Student: The target is a bacterial DUF5615 domain-containing protein, with this sequence: MIIADENIDHSLILSIRNLGIEVYSVYESNRGIRDETVIESSRNPPRVILTEDKDFGEWVFAHNVKGISVLFLRYHFKETEAMREVLINLLTERLAELVGCFTTITIQKIRTRRID

The starting binder is a nanobody: EVQLVESGGGVVQPGGSLRLSCAASGFTFSEFAMEWVRQAPGKGPEWVSSIEPDDDFILYADSVKGRFTISRDNSKNTLYLQMNSLRPEDTALYYCARGSQIDVKSGKYYPEYSSQGTLVTVSS

The predicted pose of the binder on its target:
Amino acid sequence: MIIADENIDHSLILSIRNLGIEVYSVYESNRGIRDETVIESSRNPPRVILTEDKDFGEWVFAHNVKGISVLFLRYHFKETEAMREVLINLLTERLAELVGCFTTITIQKIRTRRID
Amino acid sequence: EVQLVESGGGVVQPGGSLRLSCAASGFTFSEFAMEWVRQAPGKGPEWVSSIEPDDDFILYADSVKGRFTISRDNSKNTLYLQMNSLRPEDTALYYCARGSQIDVKSGKYYPEYSSQGTLVTVSS
């Protein structure tokens, strides 16, 4: 299961849902909620946080938030189609490996760090 | 062969400053995220800071934010950590690490690599 931050491009959400992955969209359901509420909404049921907001890195590393999983997308709007391909391939092949990790995704590279 | 060699550790009084360096070789330094990790005596590793290869995306642990500054010089293949306003709880073995990554196009995996470390002791 994924929780998508309110700024995530809707076309990416639709593509993930077409894989059969449940996506809770903050934009669709609960616009304007704080990052703390997104974090707590990712715990029960467990959901991977999908975000473009670097402030989630601050939460994980600066504030030492544990027990969550983050996919942090870094791309330009012109790269949306390429990012879709990278993201779909990653979720199809390696979704379970993203649990408990802070994963940074660009169209060229994927970097994963355990949050522990 | 990947090599990371750090230097600049030592003993310093509370409130003092140190600058750590990490010289990298055996890989294309400019293409990798780099990080600093510390391990206090009798404790597990604590991530300190990271810096992305090509831009200003930098993260800090809350415990060091505002006091430590990570930087890199790709022309010298060197990673730096400027440590200011040091406290006794900053005492640790500090080591640098090359972050793991997957190249999207080729699928090639580059594992994490860590240096041996340099000791920083903050005491009066």

Tutor: All structures and outcomes here come from computation, not from experimental measurement.

Student: Numbering each chain sequentially rather than by an antibody scheme, what do the binder mutations A33Y, I102L and V104Y do together?

Tutor: They are predicted to weaken binding greatly. Originally, Ala33 grazes target Arg111, while Ile102 and Val104 form backbone hydrogen bonds with target Ile110 and Gln108. The mutant cannot be placed reliably on the target, so no single mutation can be blamed. The starting sequence remains the working design.

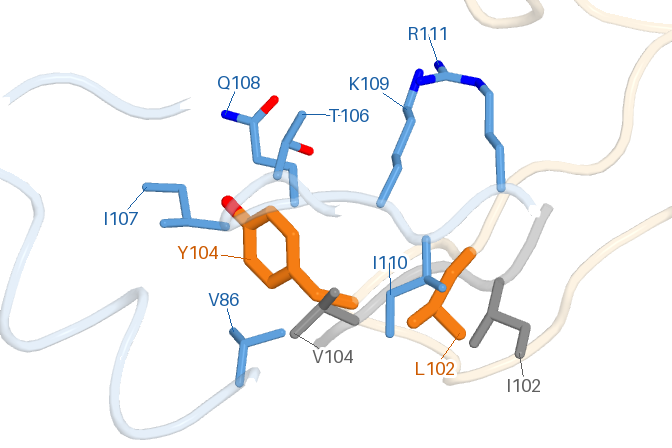
V104Y and I102L are laid onto the earlier pose, with old side chains gray, new ones orange, and target Val86 and Thr106 through Arg111 blue. These views use one predicted model apiece and draw its polar contacts as dashes; the discussion ignores those that don't recur across predictions.

Student: What about S50E?

Tutor: Predicted binding is about the same, so Ser50 stays. Serine only brushes target Arg113, whereas glutamate forms salt bridges with both Arg111 and Arg113. However, binder Glu35 switches from Arg113 to Arg111, and binder Pro53 and Gln101 lose their packing and hydrogen bond, respectively, with Arg111. The gains and losses may cancel.

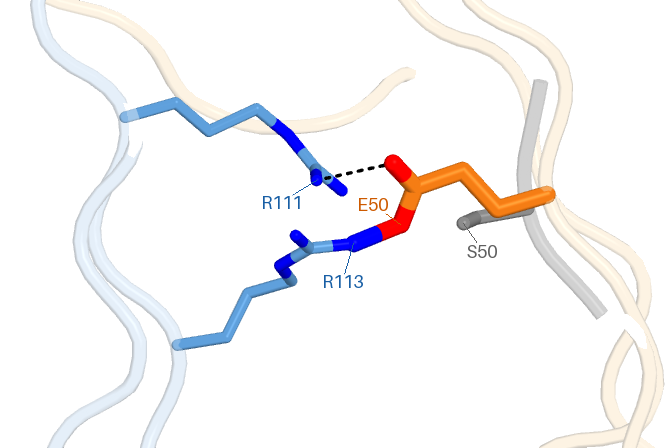
S50E is shown with target Arg111 and Arg113.

Student: How does F57Q fare?

Tutor: It performs much like the working design in silico and is not kept. Phe57 rests against target Lys54 and Phe72, and glutamine retains only the Lys54 contact. The pairing of the two rings apparently adds little.

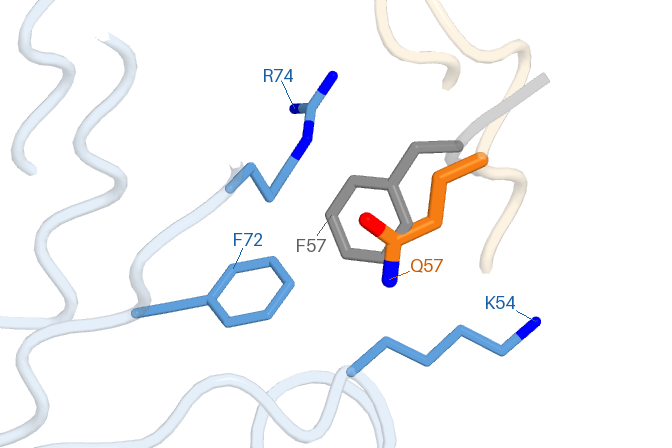
F57Q is shown with target Lys54, Phe72 and Arg74.

Student: And V104Y on its own?

Tutor: That design is predicted to bind worse. Val104 nestles against target Val86 and the stretch from Ile107 to Ile110. Tyrosine keeps Val86 and Gln108, including the backbone bond, and adds a hydrogen bond to target Asn89, but it loses Ile107, Lys109 and Ile110. The ring seems too large to sit where valine does, and valine stays.

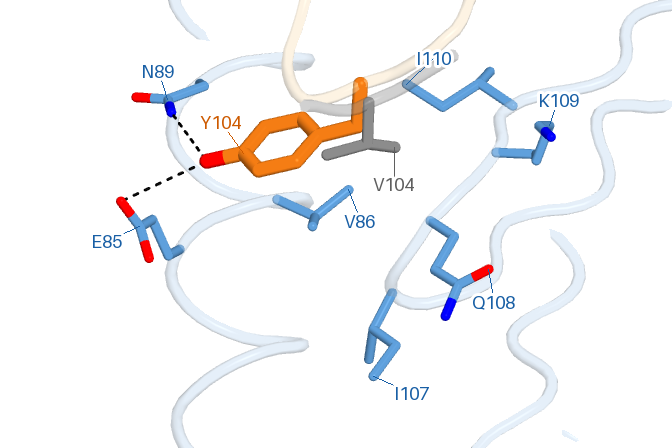
V104Y appears among target Val86, Asn89 and Ile107 through Ile110.

Student: What happens with V104P?

Tutor: Predicted binding is reduced, so it is dropped too. Proline preserves most of valine's packing but loses target Ile107 and the backbone hydrogen bond with target Gln108. Proline has no backbone NH to donate, which plausibly accounts for some of the cost.

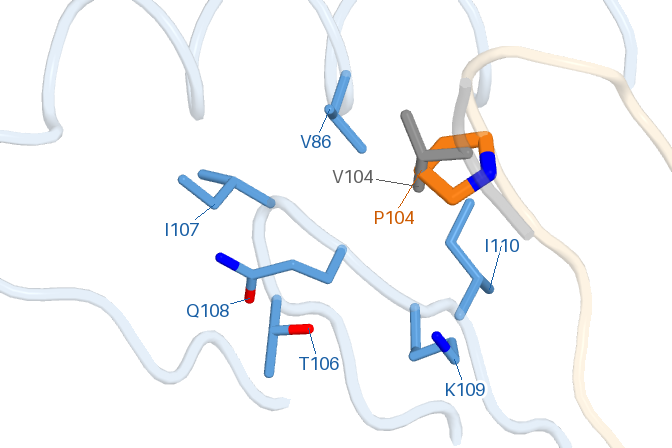
V104P appears among target Val86 and Thr106 through Ile110.

Student: What does D55G do?

Tutor: It leaves predicted binding essentially unchanged and is not adopted. Neither residue makes a lasting contact with the target. Elsewhere, binder Asp56 gains a salt bridge to target Arg74, and binder Phe57 and Lys65 reach target Phe102 and Ala62, respectively. The contacts do not explain why these additions bring no benefit.

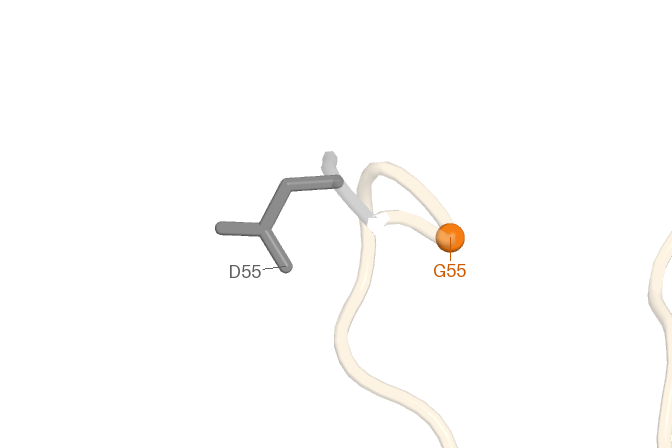
D55G is shown with the old binder laid onto the new pose and no target residue near enough to draw.

Student: How about E31D?

Tutor: The design is predicted to bind about equally well, so Glu31 remains. The residue's backbone hydrogen bond moves from target Lys109 to Arg111. Shortening the side chain while keeping its charge appears to trade one similar contact for another.

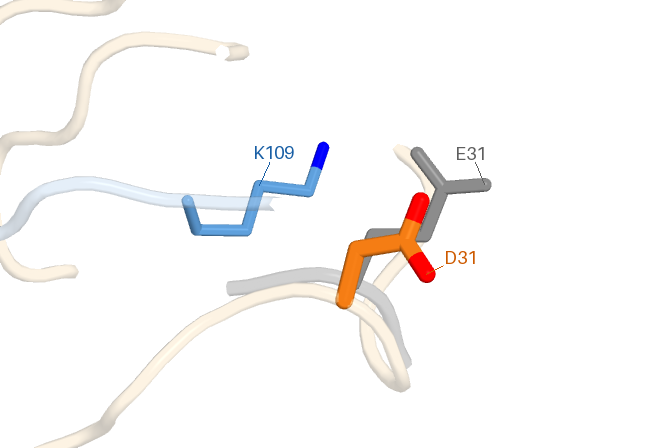
E31D is shown beside target Lys109.

Student: What comes of D103W?

Tutor: It underperforms by a wide margin in silico and is discarded. Asp103 only skims target Gln108, and the mutant has no dependable binding pose, so the contacts give no explanation. Both of its neighbours bond to the target's backbone, and a bulky ring might disturb them. Losing a negative charge near target Lys109 might also matter.

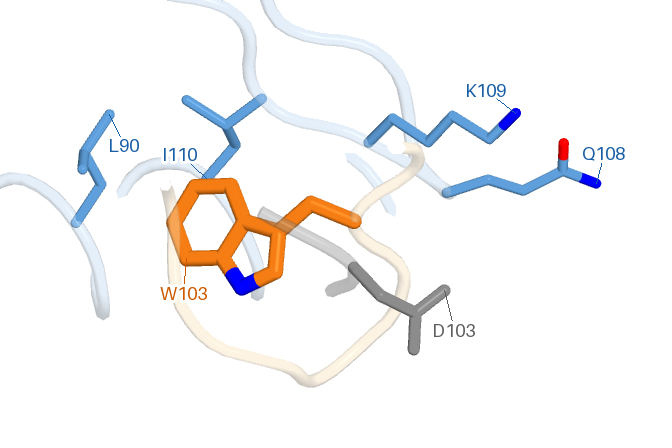
D103W is laid onto the earlier pose near target Leu90, Gln108, Lys109 and Ile110.

Student: And F57S, S100G and V104M together?

Tutor: Predicted binding is sharply reduced, and none is kept. The mutations remove the ring lying against target Lys54 and Phe72, put flexible glycine beside target Arg111 and Thr112, and replace the compact valine at target Val86. Any of these could hurt, but the modelled complex is too uncertain to interpret.

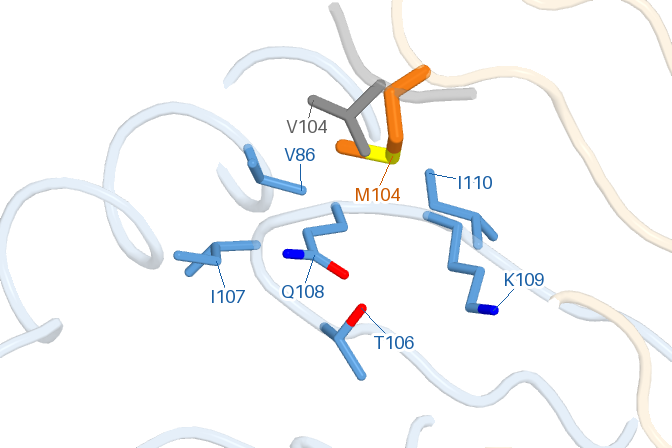
V104M is shown with target Val86 and Thr106 through Ile110.

Student: What is the effect of E35L?

Tutor: It is predicted to weaken binding severely, so the working design stands. Glu35 forms a salt bridge with target Arg113, and leucine can offer that arginine neither a charge nor a side-chain hydrogen bond. Leaving Arg113 without a suitable partner is a possible cause, though there is no trustworthy pose to check.

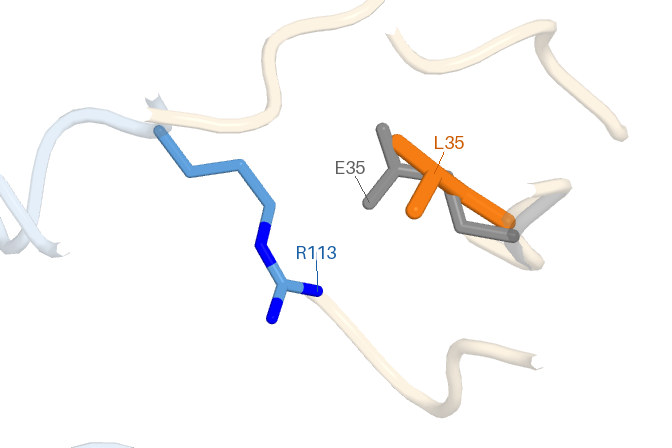
E35L is laid onto the earlier pose beside target Arg113.

Student: What about combining E52T, S100F and I102V?

Tutor: This design is predicted to bind far worse and is set aside. Glu52 pairs with target Arg74 and Arg111, and threonine lacks the charge to do so. Phenylalanine adds bulk beside target Thr112, while valine trims the residue whose backbone bonds to target Ile110. No convincing pose emerges, and the three effects cannot be separated.

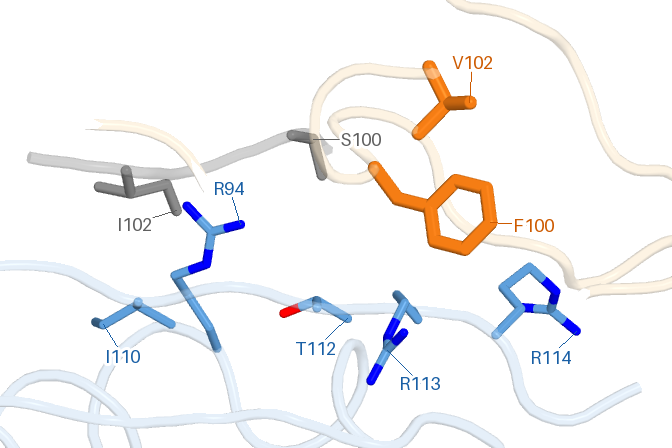
S100F and I102V are laid onto the earlier pose near target Arg94, Ile110, Thr112 and Arg113.

Student: How does L59F do?

Tutor: Predicted binding holds roughly level, and Leu59 stays. Leucine lies against Gly57 and Phe61 on a target helix. Phenylalanine keeps both and also reaches target Glu58, so the larger hydrophobic group seems tolerated here without adding much.

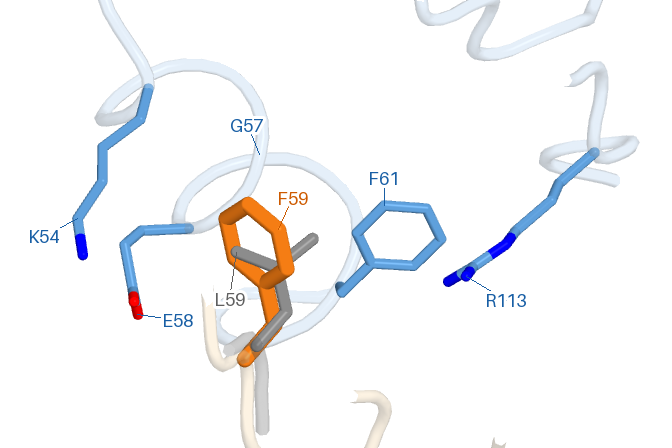
L59F appears with target Lys54, Gly57, Glu58 and Phe61.

Student: And S100A?

Tutor: It makes no clear difference in silico and is not carried forward. Serine lightly touches target Arg111 and Thr112. Alanine does the same and also grazes target Ile110, suggesting that the hydroxyl contributes little in this design.

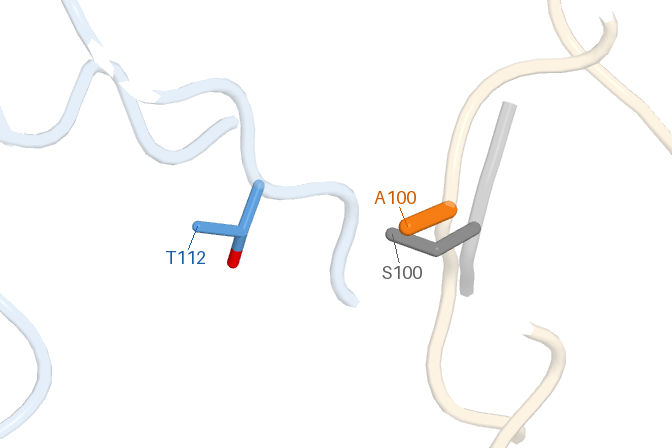
S100A is shown beside target Thr112.

Student: What does S50T do?

Tutor: Again, predicted binding is about unchanged, and serine remains. Both small polar side chains make only glancing contact with target Arg113. Binder Leu59 loses its contact with target Gly57, at no evident cost.

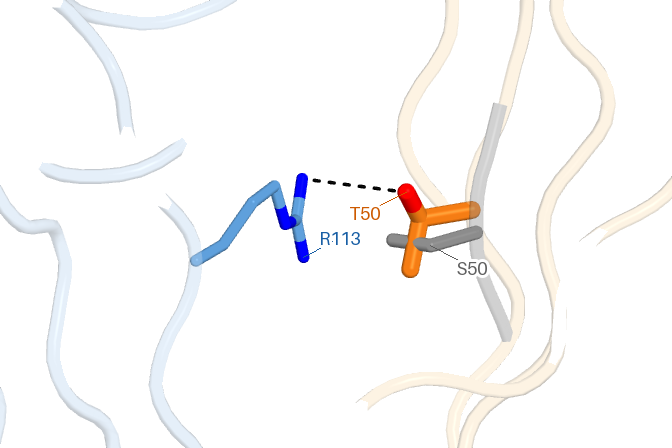
S50T is shown beside target Arg113.

Student: What happens with F57W?

Tutor: It is predicted to strengthen binding and enters the working design. Tryptophan keeps phenylalanine's contacts with target Lys54 and Phe72 and adds target Gly57 and Phe102. Its larger double ring probably covers this partly aromatic patch, between helix and strands, more fully than phenylalanine or glutamine can.

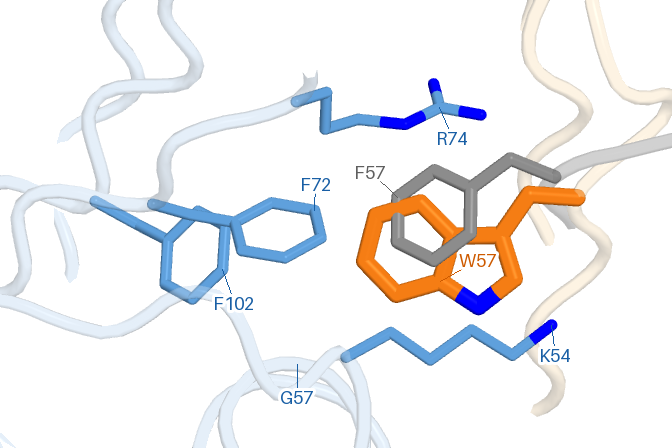
F57W appears among target Lys54, Gly57, Phe72, Arg74 and Phe102.

Student: With Trp57 in place, how does E35Y fare?

Tutor: It outperforms the working design in silico and is kept. The salt bridge to target Arg113 gives way to a light touch from tyrosine, and binder Glu31 loses a salt bridge it has with target Lys109 in the preceding design. These contacts do not explain the gain. A polar aromatic ring may suit a neighbouring arginine better than leucine does, but a negative charge at position 35 is evidently not required here.

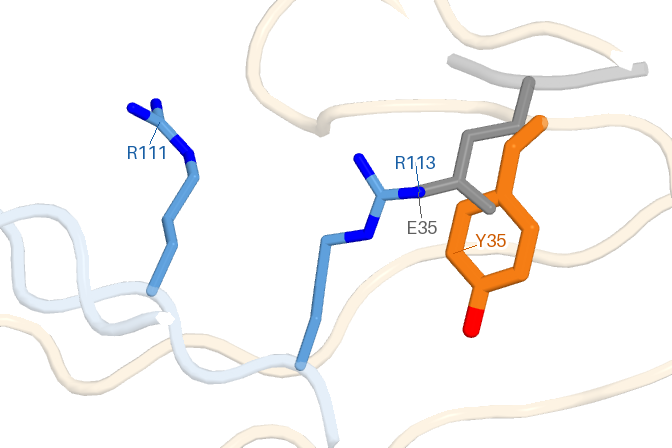
E35Y is shown with target Arg111 and Arg113.

Student: What about G99Q, S100E and I102T together?

Tutor: Predicted binding is improved, and all three join the working design. Gly99 has no lasting contact, whereas glutamine lies along target Arg111, Thr112 and Arg113. Ser100 by now hydrogen-bonds to the backbone of Thr112, and Glu100 instead pairs with it backbone to backbone and packs against it. Thr102 preserves isoleucine's backbone bond with target Ile110, and binder Tyr35 settles against Arg113. A closer fit along this target strand probably helps, though no single mutation can take the credit.

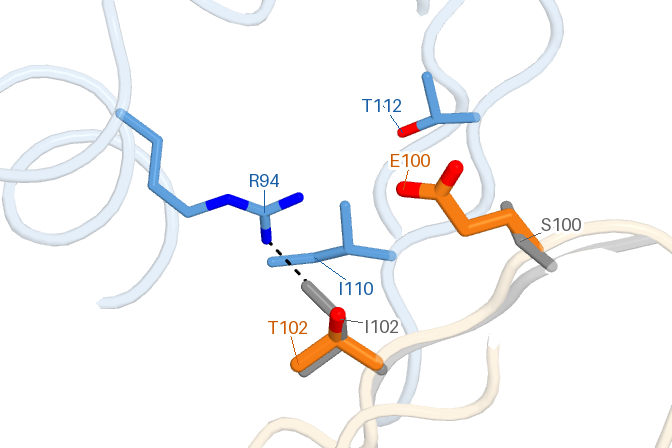
I102T and S100E are shown with target Arg94, Ile110 and Thr112.

Student: What is the effect of D56Q?

Tutor: The design is predicted to bind about as well, so Asp56 stays. Aspartate forms a salt bridge with target Arg74, while glutamine only brushes target Lys54 and Arg74. That bridge seems dispensable, perhaps because binder Glu52 also pairs with the same arginine.

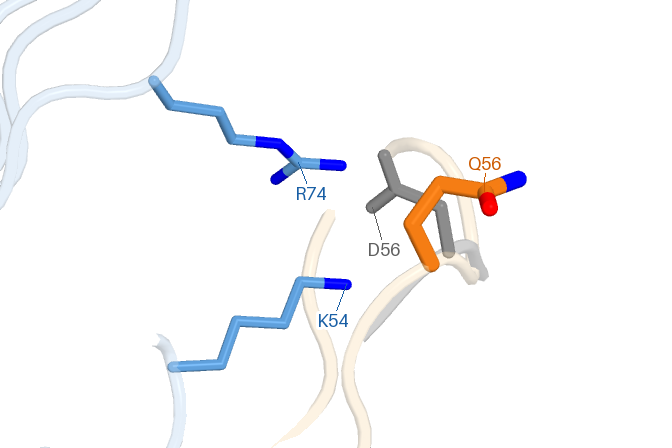
D56Q is shown with target Lys54 and Arg74.

Student: And L59F on this working design?

Tutor: This time it underperforms in silico, and leucine is retained. Both side chains contact target Gly57 and Glu58, but with phenylalanine present, binder Trp57 loses target Gly57 and picks up Arg74. The same mutation is neutral alongside binder Phe57, so the new ring may crowd the larger tryptophan, although the two backgrounds also differ elsewhere.

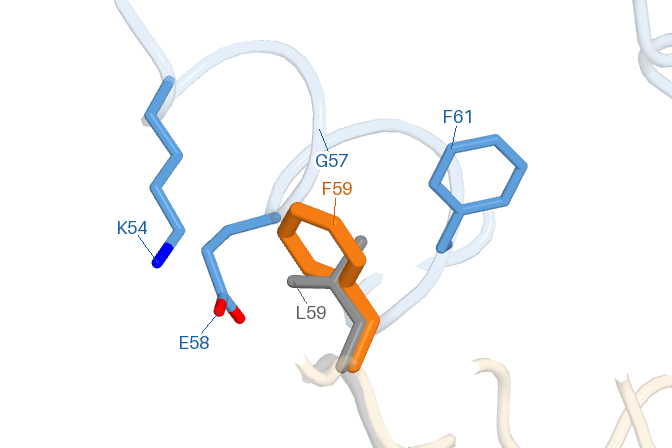
L59F is shown among target Lys54, Gly57, Glu58 and Phe61.

Student: Which design comes out best overall?

Tutor: The one carrying E35Y, F57W, G99Q, S100E and I102T. It is predicted to bind far better than the start, and its interface is modelled with confidence. Its sequence is: EVQLVESGGGVVQPGGSLRLSCAASGFTFSEFAMYWVRQAPGKGPEWVSSIEPDDDWILYADSVKGRFTISRDNSKNTLYLQMNSLRPEDTALYYCARQEQTDVKSGKYYPEYSSQGTLVTVSS

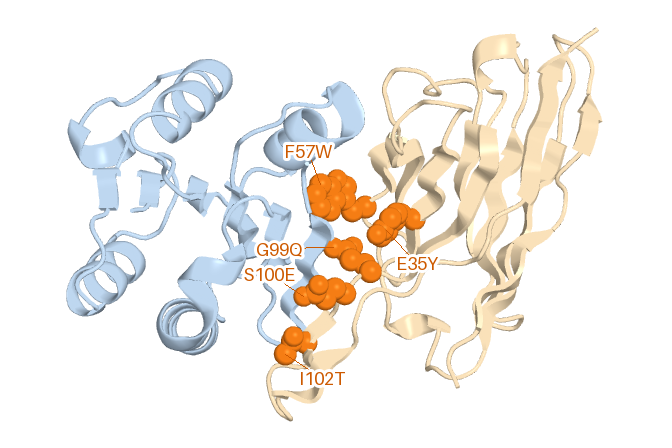
The whole final complex shows the target in pale blue and the binder in pale orange, with side chains that differ from the start as orange spheres.

Student: So what does this target want from a binder?

Tutor: The predictions favor a binder loop running along target Gln108 to Arg113, with backbone hydrogen bonds from binder positions 100, 102 and 104. Gln99, Glu100 and Thr102 serve well as a set, and compact, branched valine suits position 104.

Around the target's positive charges, the best model has acidic binder residues: Glu52 facing Arg74 and Arg111, and Glu31 and Asp103 facing Lys109. More salt bridges are not automatically better, as binder positions 50 and 56 show, and tyrosine at 35 is favored beside target Arg113.

On the helix side, the predictions favor a large aromatic at binder position 57, reaching target Phe72 and Phe102, with leucine nearby at 59. Binder Trp47, Asp62 and Lys65 meet target Phe61, Ala62 and Glu58, respectively, though no mutation tests them.

The predictions argue against tyrosine or proline at binder position 104, tryptophan at 103, leucine at 35, and phenylalanine at 59 in the best design.